# Side-chain substitutions in a minibinder against a DUF222 protein

The target was a DUF222 domain-containing protein from Micrococcales: MTMTTTARPASPRLQDPLDAVMRSCLRDDTVWAEVTTTPAGVSQAEHWLKTTASSIDQQLSFRQDDAEIWRLSPLEHRAELIGFLEWRKGALYLKSLCEKRLIDIKRLRTADEERAEKMKALLVRLAQAVVAHEDGLIGNGDLYGVLDLISLPGTDAPTLREYLRSRDGSKD

The starting design was an 84-residue minibinder: MRRAARRLVSSVFSSLFSFADDLVDEFGLGRRGKRIIYAFIYFLLDKALDDLADDDDDDEREALERLLERARERIEEADDEEDR

Folding the sequences together gives this model.
């Protein structure tokens, strides 16, 4: 027996408000969306999910040793064996929910990376249009066309040209 | 309330800013080009800060505000270059 007489490996119960929210978000997609709205929320959720899954693995290993002892005298340990099997079923289900949400986080980060790459592509397109205009290869109309086509993400806001005009505090 | 819109992380913005600096140098952009590039970054940062409706995320807010100030400085530097 590697674990001695004292308490089981501790869960992170010292953060009860976070624990309650995270447990709710495992099954509730609305709560999950709220928790994962910010990058800090995603990182915090990821840490909780990984810690919880790891804790379940450790408890499974620890309790499996006890269950093997109980199986040597099953009539004397029937209640303990039933309790272990019920706990194990719940723990494995909780772990599977954690693993599914960790996959969801990977998908969120892939989407963030795709948005970042789109922004870099827009920057390249802007730079190319400016250089072509400075070199006389395209006229003002073509440059303004590029500026007008670029829309900023997550908004119905005006084109980049309209934004730049409003930012300058034009007297027009 | 809870729209599906996700804002870019401050670390992604820092990378985007460095990429913009590299583009300005690589393409040799003049005053107007620099203004356009950094105004685009400024607008994205301003939108990201507006999406921080809750002030609980102090470190993220501070990182975005620092990048916003840097974008403003780049725009002002471009404006001050004049045709030399």
């Amino acid at each position: 027996m590697t674990m001695t007489t004292t308490a089981r490996p501790a869960s992170p119960r010292l953060q009860d408000p976070l624990d309650a929210v995270m447990r709710s978000c495992l099954r509730d997609d609305t709560v999950w969306a709220e928790v994962t709205t910010t990058p800090a929320g995603v990182s915090q959720a990821e840490h909780w999910l990984k810690t919880t899954a790891s804790s379940i693995d450790q408890q499974l290993s620890f309790r499996q040793d006890d269950a093997e002892i109980w199986r040597l005298s099953p009539l004397e340990h029937r209640a303990e064996l039933i309790g272990f099997l019920e706990w194990r079923k719940g723990a494995l289900y909780l772990k599977s929910l954690c693993e599914k949400r960790l996959i969801d986080i990977k998908r969120l980060r892939t989407a963030d990376e795709e948005r970042a790459e789109k922004m870099k592509a827009l920057l390249v397109r802007l730079a190319q249009a400016v250089v072509a205009h400075e070199d006389g290869l395209i006229g003002n109309g073509d440059l303004y066309g590029v500026l007008d086509l670029i829309s900023l993400p997550g908004t119905d806001a005006p084109t980049l040209r309209e934004y730049l005009r409003s930012r300058d505090g034009s007297k027009d | 309330m809870r729209r599906a819109a996700r804002r870019l992380v401050s670390s992604v913005f820092s990378s985007l800013f460095s990429f913009a600096d590299d583009l300005v140098d690589e393409f040799g952009l003049g005053r107007r080009g620099k203004r356009i590039i950094y105004a685009f970054i400024y607008f994205l940062l301003d939108k990201a800060l507006d999406d921080l409706a809750d002030d609980d995320d102090d470190d993220e807010r501070e990182a975005l505000e620092r990048l916003l100030e840097r974008a403003r400085e780049r725009i002002e530097e471009a404006d001050d270059e004049e045709d030399r």

The site centred on a target helix bearing Met119, Leu123, Leu126 and Ala127, which faced binder helices 1 and 2. Helix 2 also reached the target loop around Leu152 and the following helix, bearing Tyr163 and Arg167. The binder's N-terminal loop lay near target Thr36, Pro39 and Asp112. All structures and binding effects here were computed, not measured.

Each trial was built on, and compared with, the best design so far, called the parent.

## The binder's N-terminal loop

In trial 1, R7K+R32Q was predicted to leave binding about unchanged. In the binder's loop, Arg7 had rested against target Thr38, whereas Lys7 lay against the neighbouring Pro39. Position 32, in helix 2, only grazed the target as either arginine or glutamine, so there was probably little to lose there. The parent was kept.

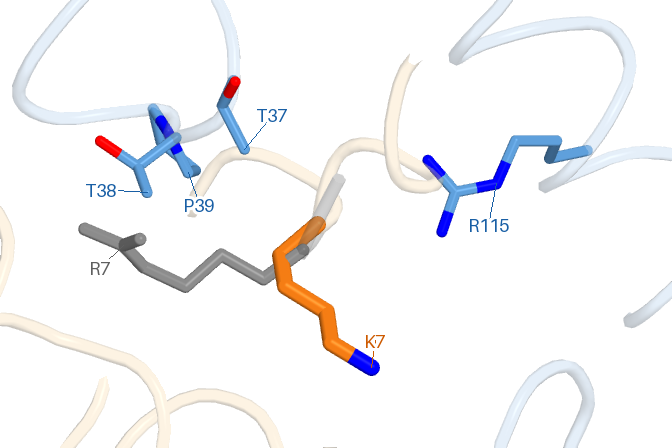
R7K beside target Thr37, Thr38, Pro39 and Arg115, with the old side chain gray, the new one orange and target residues blue. Only one of the repeated predictions is pictured each time, with dashes for its possible hydrogen bonds; the text follows the consensus of the predictions, so the two can differ.

In the R6A+V9L variant of trial 2, predicted recognition of the target was about equal to the parent's. Binder Arg6 had formed a salt bridge with target Asp112 and hydrogen bonds with Thr36 and Arg115, while Ala6 merely brushed Thr37. Binder Leu9, in helix 1, met target Pro39 as valine had. Exposed polar contacts compete with water, which may explain why removing them had so little effect. Neither substitution was retained.

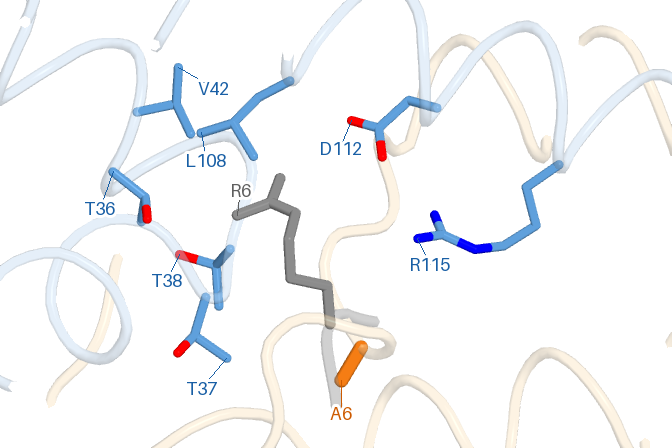
R6A with nearby target residues, including Thr36, Thr37, Asp112 and Arg115.

For trial 3, our model suggested that R6H+R7Q did not appreciably affect recognition. Binder His6 found no stable partner in place of the arginine's polar network, and Gln7 traded packing against target Thr38 for a glancing contact with Pro39. Both loop arginines therefore looked dispensable, and the starting design remained the parent.

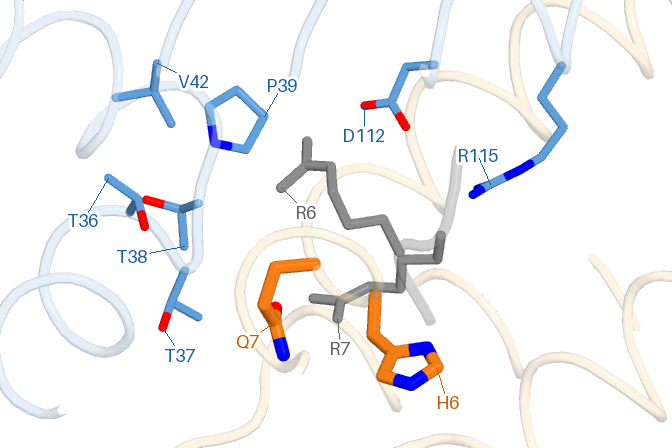
R6H+R7Q near target Thr36, Thr38, Pro39, Asp112 and Arg115.

## The target's central helix and its flanks

Judged against the parent, the F27M+G33Y variant of trial 4 had a looser predicted hold on the target. In binder helix 1, Met27 kept the phenylalanine's contacts with target Ala127 and Val131 but lost Gln128. In helix 2, Gly33 had hardly reached the target, whereas Tyr33 lay against target Val130, His133 and Glu134 and hydrogen-bonded to the histidine.

Elsewhere, binder Arg7 and Phe13 gained packing, Arg6 lost its polar contacts, and Arg35 came close to the like charge of target Arg167. That repulsion, or the strain of fitting a ring where glycine had been, may have outweighed the added contacts. Neither substitution was tested alone, and both were dropped.

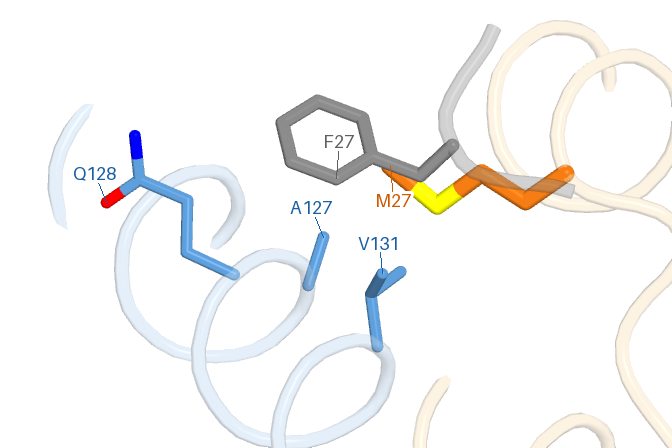
F27M next to target Ala127, Gln128 and Val131.

In trial 5 of our computational screen, A4P was predicted to leave binding essentially as it was. Neither alanine nor proline at this binder loop position engaged the target consistently. The salt bridge from binder Arg6 to target Asp112 disappeared, again without evident cost. The parent stood.

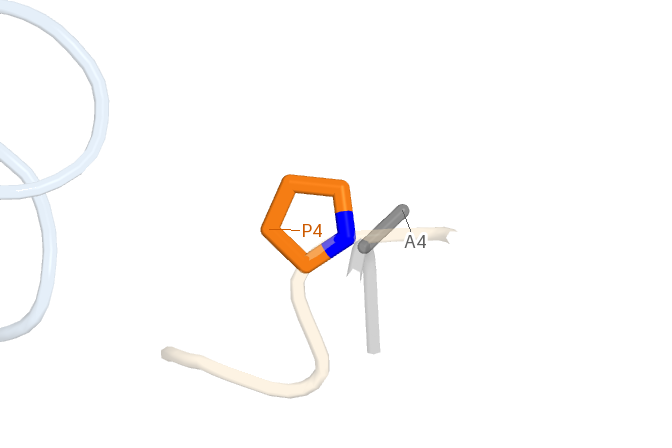
A4P, with no target residue close enough to be drawn.

In trial 6, the F43Y+K47N variant's modelled recognition roughly matched the parent's. In binder helix 2, Phe43 had leaned on target Tyr163. Tyr43 added target Leu152, Thr159 and Leu160, plus a hydrogen bond to the Pro158 backbone. Binder Asn47 settled against target Leu152, where lysine had only skimmed Gly154 and Thr155. The contacts did not explain why this fuller interface brought no gain, and the pair was set aside.

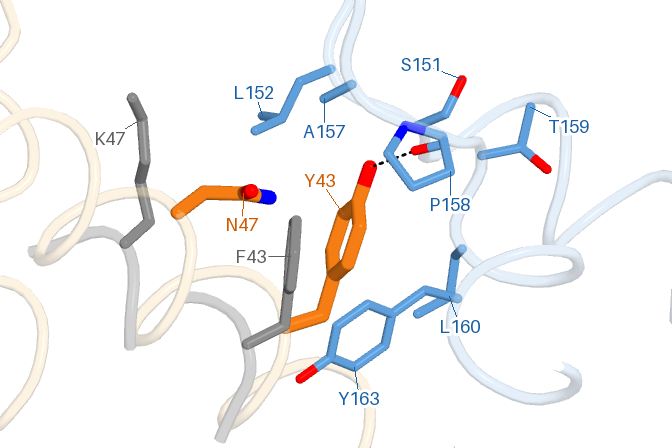
F43Y+K47N among target residues including Leu152, Pro158, Thr159, Leu160 and Tyr163.

Our model suggested that F19E+F27L, in trial 7, enhanced recognition of the target. Both substitutions removed rings from binder helix 1. Phe19 had covered target Lys120, Leu123 and Val124, of which Glu19 kept only Leu123. Binder Phe27 had covered target Ala127, Gln128 and Val131, of which Leu27 kept Val131.

Meanwhile, binder Phe13 reached target Met119 and binder Ala20 reached target Leu123, although binder Leu23 and Ile41 each lost some packing. Slimmer side chains may have let helix 1 seat more comfortably, but the gain could not be assigned to either alone. This variant became the parent.

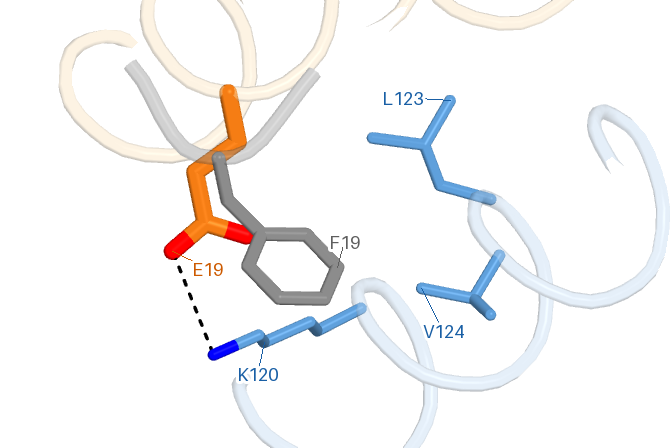
F19E facing target Lys120, Leu123 and Val124.

## Binder helix 2

Against that new parent, the Y42E variant of trial 8 had a firmer computed hold. Binder Tyr42 had rested on target Tyr163 and Arg167. Glu42 preserved both contacts while adding a hydrogen bond to the tyrosine and a salt bridge to the arginine. A carboxylate suits a hydroxyl donor beside a positive charge, which was the likeliest reason for the gain, although some packing also rearranged elsewhere. As a lone substitution, Y42E earned the credit and was carried forward.

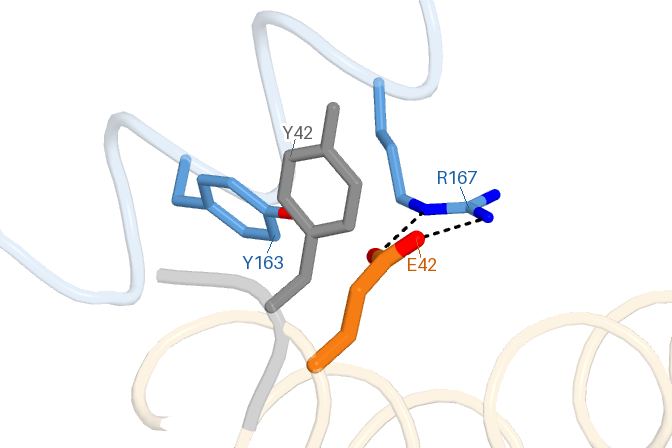
Y42E alongside target Tyr163 and Arg167.

In trial 9, L27S+F43M was predicted to make no real difference to binding. Binder Leu27, which in this parent sat on target Ala127, became a serine that scarcely reached Val131. Binder Phe43 by now spread across the target's Ile150 to Leu152, Pro158 to Leu160, and Tyr163, while methionine retained only Leu152, Leu160 and Tyr163. New contacts, including a hydrogen bond from binder Arg32 to target Tyr144, may have compensated. The parent was unchanged.

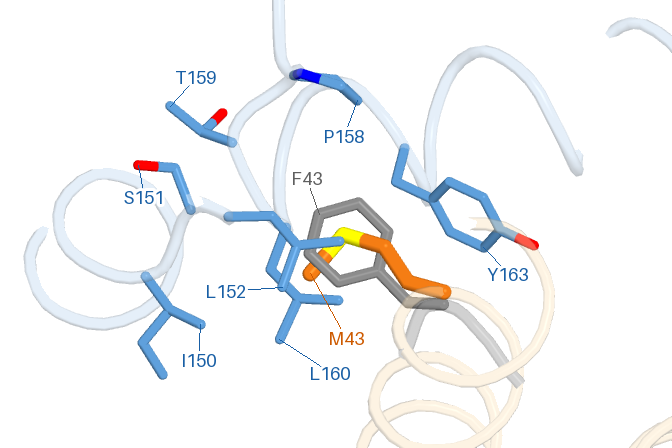
F43M surrounded by target Ile150, Ser151, Leu152, Pro158, Thr159, Leu160 and Tyr163.

In the I37E+L44I variant of trial 10, expected recognition was on a par with the parent's. Binder Ile37 had nestled against target Leu123, Leu126 and Ala127. Glutamate lost Leu126 but kept the others and made a modelled hydrogen bond to the Ala127 backbone, its methylene groups perhaps standing in for part of the isoleucine. Binder Ile44 met target Met119 just as leucine had. Neither substitution was adopted.

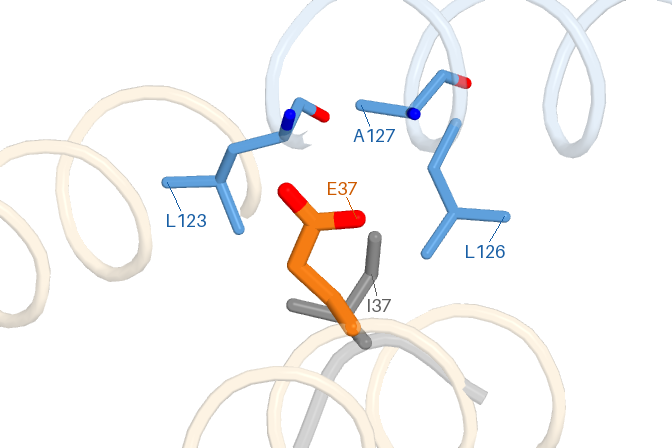
I37E opposite target Leu123, Leu126 and Ala127.

## Both ends of the site and the helices between

For trial 11, our model suggested that A4I+A20K severely hindered recognition. Binder Ala4 had only brushed target Thr37, and Ile4 now lay against Asp112. In helix 1, binder Ala20 had packed against target Leu123, but Lys20 made no lasting contact. The whole binder shifted, and its Arg6 lost its polar network.

Since earlier trials tolerated proline at position 4 and the removal of Arg6, I suspected the long, charged lysine facing a hydrophobic surface. An effect of Ile4 could not be excluded, however. The variant was discarded.

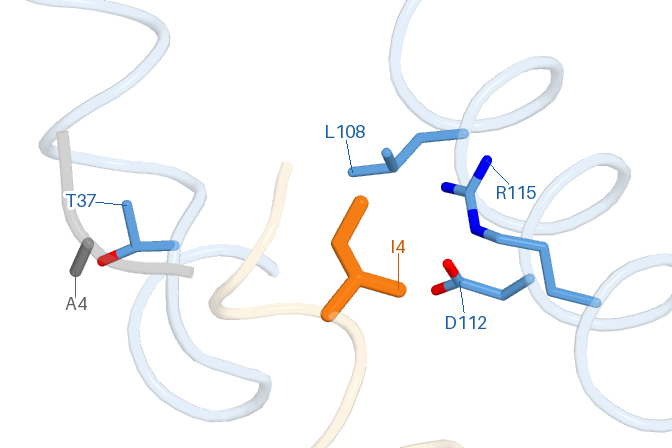
A4I near target Thr37, Leu108, Asp112 and Arg115, with the old binder laid onto the new pose.

Compared with the parent, the L8R+F43W variant of trial 12 was modelled to hold the target more firmly. Binder Leu8 had touched target Asp112, Arg115 and Met119, whereas Arg8 had no steady partner, and binder Arg6 and Val9 lost contacts too. Binder Trp43 kept all of the phenylalanine's packing and added a hydrogen bond to the backbone of target Ala157. Nearby, binder Leu44 and Lys47 gained contacts with target Leu152 and Thr155, respectively.

An indole offers both a broad face and an NH donor, so tryptophan plausibly suited this loop, though its contribution was not isolated. Both substitutions passed into the parent.

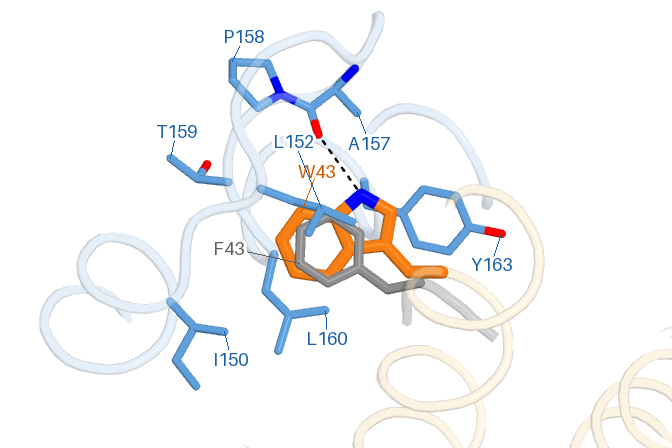
F43W with target Ile150, Leu152, Ala157, Pro158, Thr159, Leu160 and Tyr163.

In trial 13, R3S+E42L was predicted to weaken binding. In the binder's loop, Arg3 had made no stable contact, and Ser3 only grazed target Thr36, Thr37 and Leu108. Binder Leu42 still lay on target Tyr163 but gave up the glutamate's hydrogen bond and its salt bridge with Arg167. Binder Ile75 also lost touch with that arginine. Together with trial 8, this pointed to the missing carboxylate as the probable cause. The parent was retained.

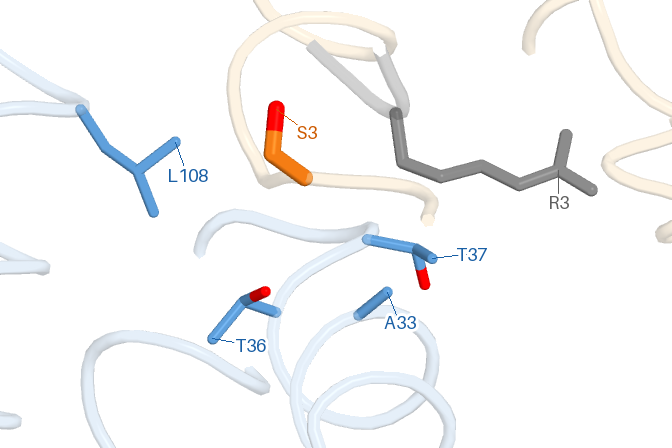
R3S near target Ala33, Thr36, Thr37 and Leu108, with the old binder superimposed on the new pose.

In the R6E+I75Q variant of trial 14, computed recognition was poorer than the parent's. Binder Arg6 had been only loosely associated with the target, and Glu6 had no regular contact. In binder helix 3, Ile75 had packed against target Arg167, and Gln75 hydrogen-bonded to it instead. Binder Arg8 gained a salt bridge to target Asp112, but binder Leu23 and Leu27 lost packing along the central helix. The reduced nonpolar contact may have mattered, as may the charge reversal at position 6. Both substitutions were rejected.

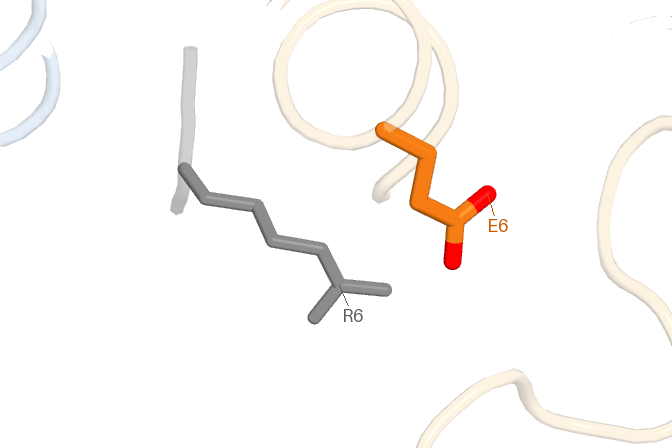
R6E, with the old binder laid onto the new pose and no target residue near enough to be drawn.

Judged against the parent, the S15F+G28K variant of trial 15 had a predicted hold neither clearly firmer nor looser. In binder helix 1, Ser15 had hydrogen-bonded to target Lys120, and Phe15 packed against it instead, possibly an even trade. Binder loop position 28 only skimmed target Glu134 as glycine or lysine, so the added charge formed no salt bridge there. The parent stayed.

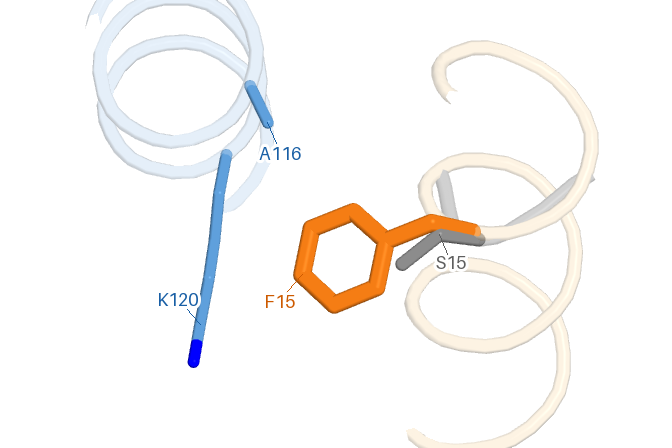
S15F beside target Ala116 and Lys120, with the old binder overlaid on the new pose.

## The whole interface

The best design overall came from trial 12 and carried L8R+F19E+F27L+Y42E+F43W. It was predicted to bind far better than the starting design, and its interface was modelled with confidence.

Its sequence was: MRRAARRRVSSVFSSLFSEADDLVDELGLGRRGKRIIYAFIEWLLDKALDDLADDDDDDEREALERLLERARERIEEADDEEDR

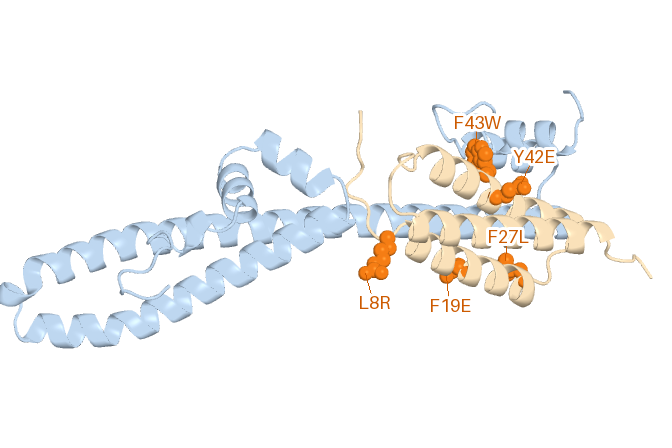
The final complex, with the target pale blue, the binder pale orange and side chains that differ from the start as orange spheres.

The predictions favored a largely hydrophobic binder face along the target helix from Met119 to Val131. Binder Phe13, Leu16, Ala20, Leu23, Leu29, Ile36, Ile37, Phe40 and Leu44 supplied it, although most were never varied and position 37 tolerated glutamate in one pairing. Glutamate at 19 together with leucine at 27 was preferred to two phenylalanines.

The clearest preference was for glutamate at binder position 42, facing target Tyr163 and Arg167. Tryptophan at 43, introduced alongside Arg8, appeared to suit the target loop around Ala157, while the polar contacts of the binder's N-terminal loop seemed to matter little.

With the caveat that each came paired with another substitution, the predictions argued against a long, charged residue at binder position 20, a bulky ring at 33, leucine at 42 and a polar replacement for Ile75.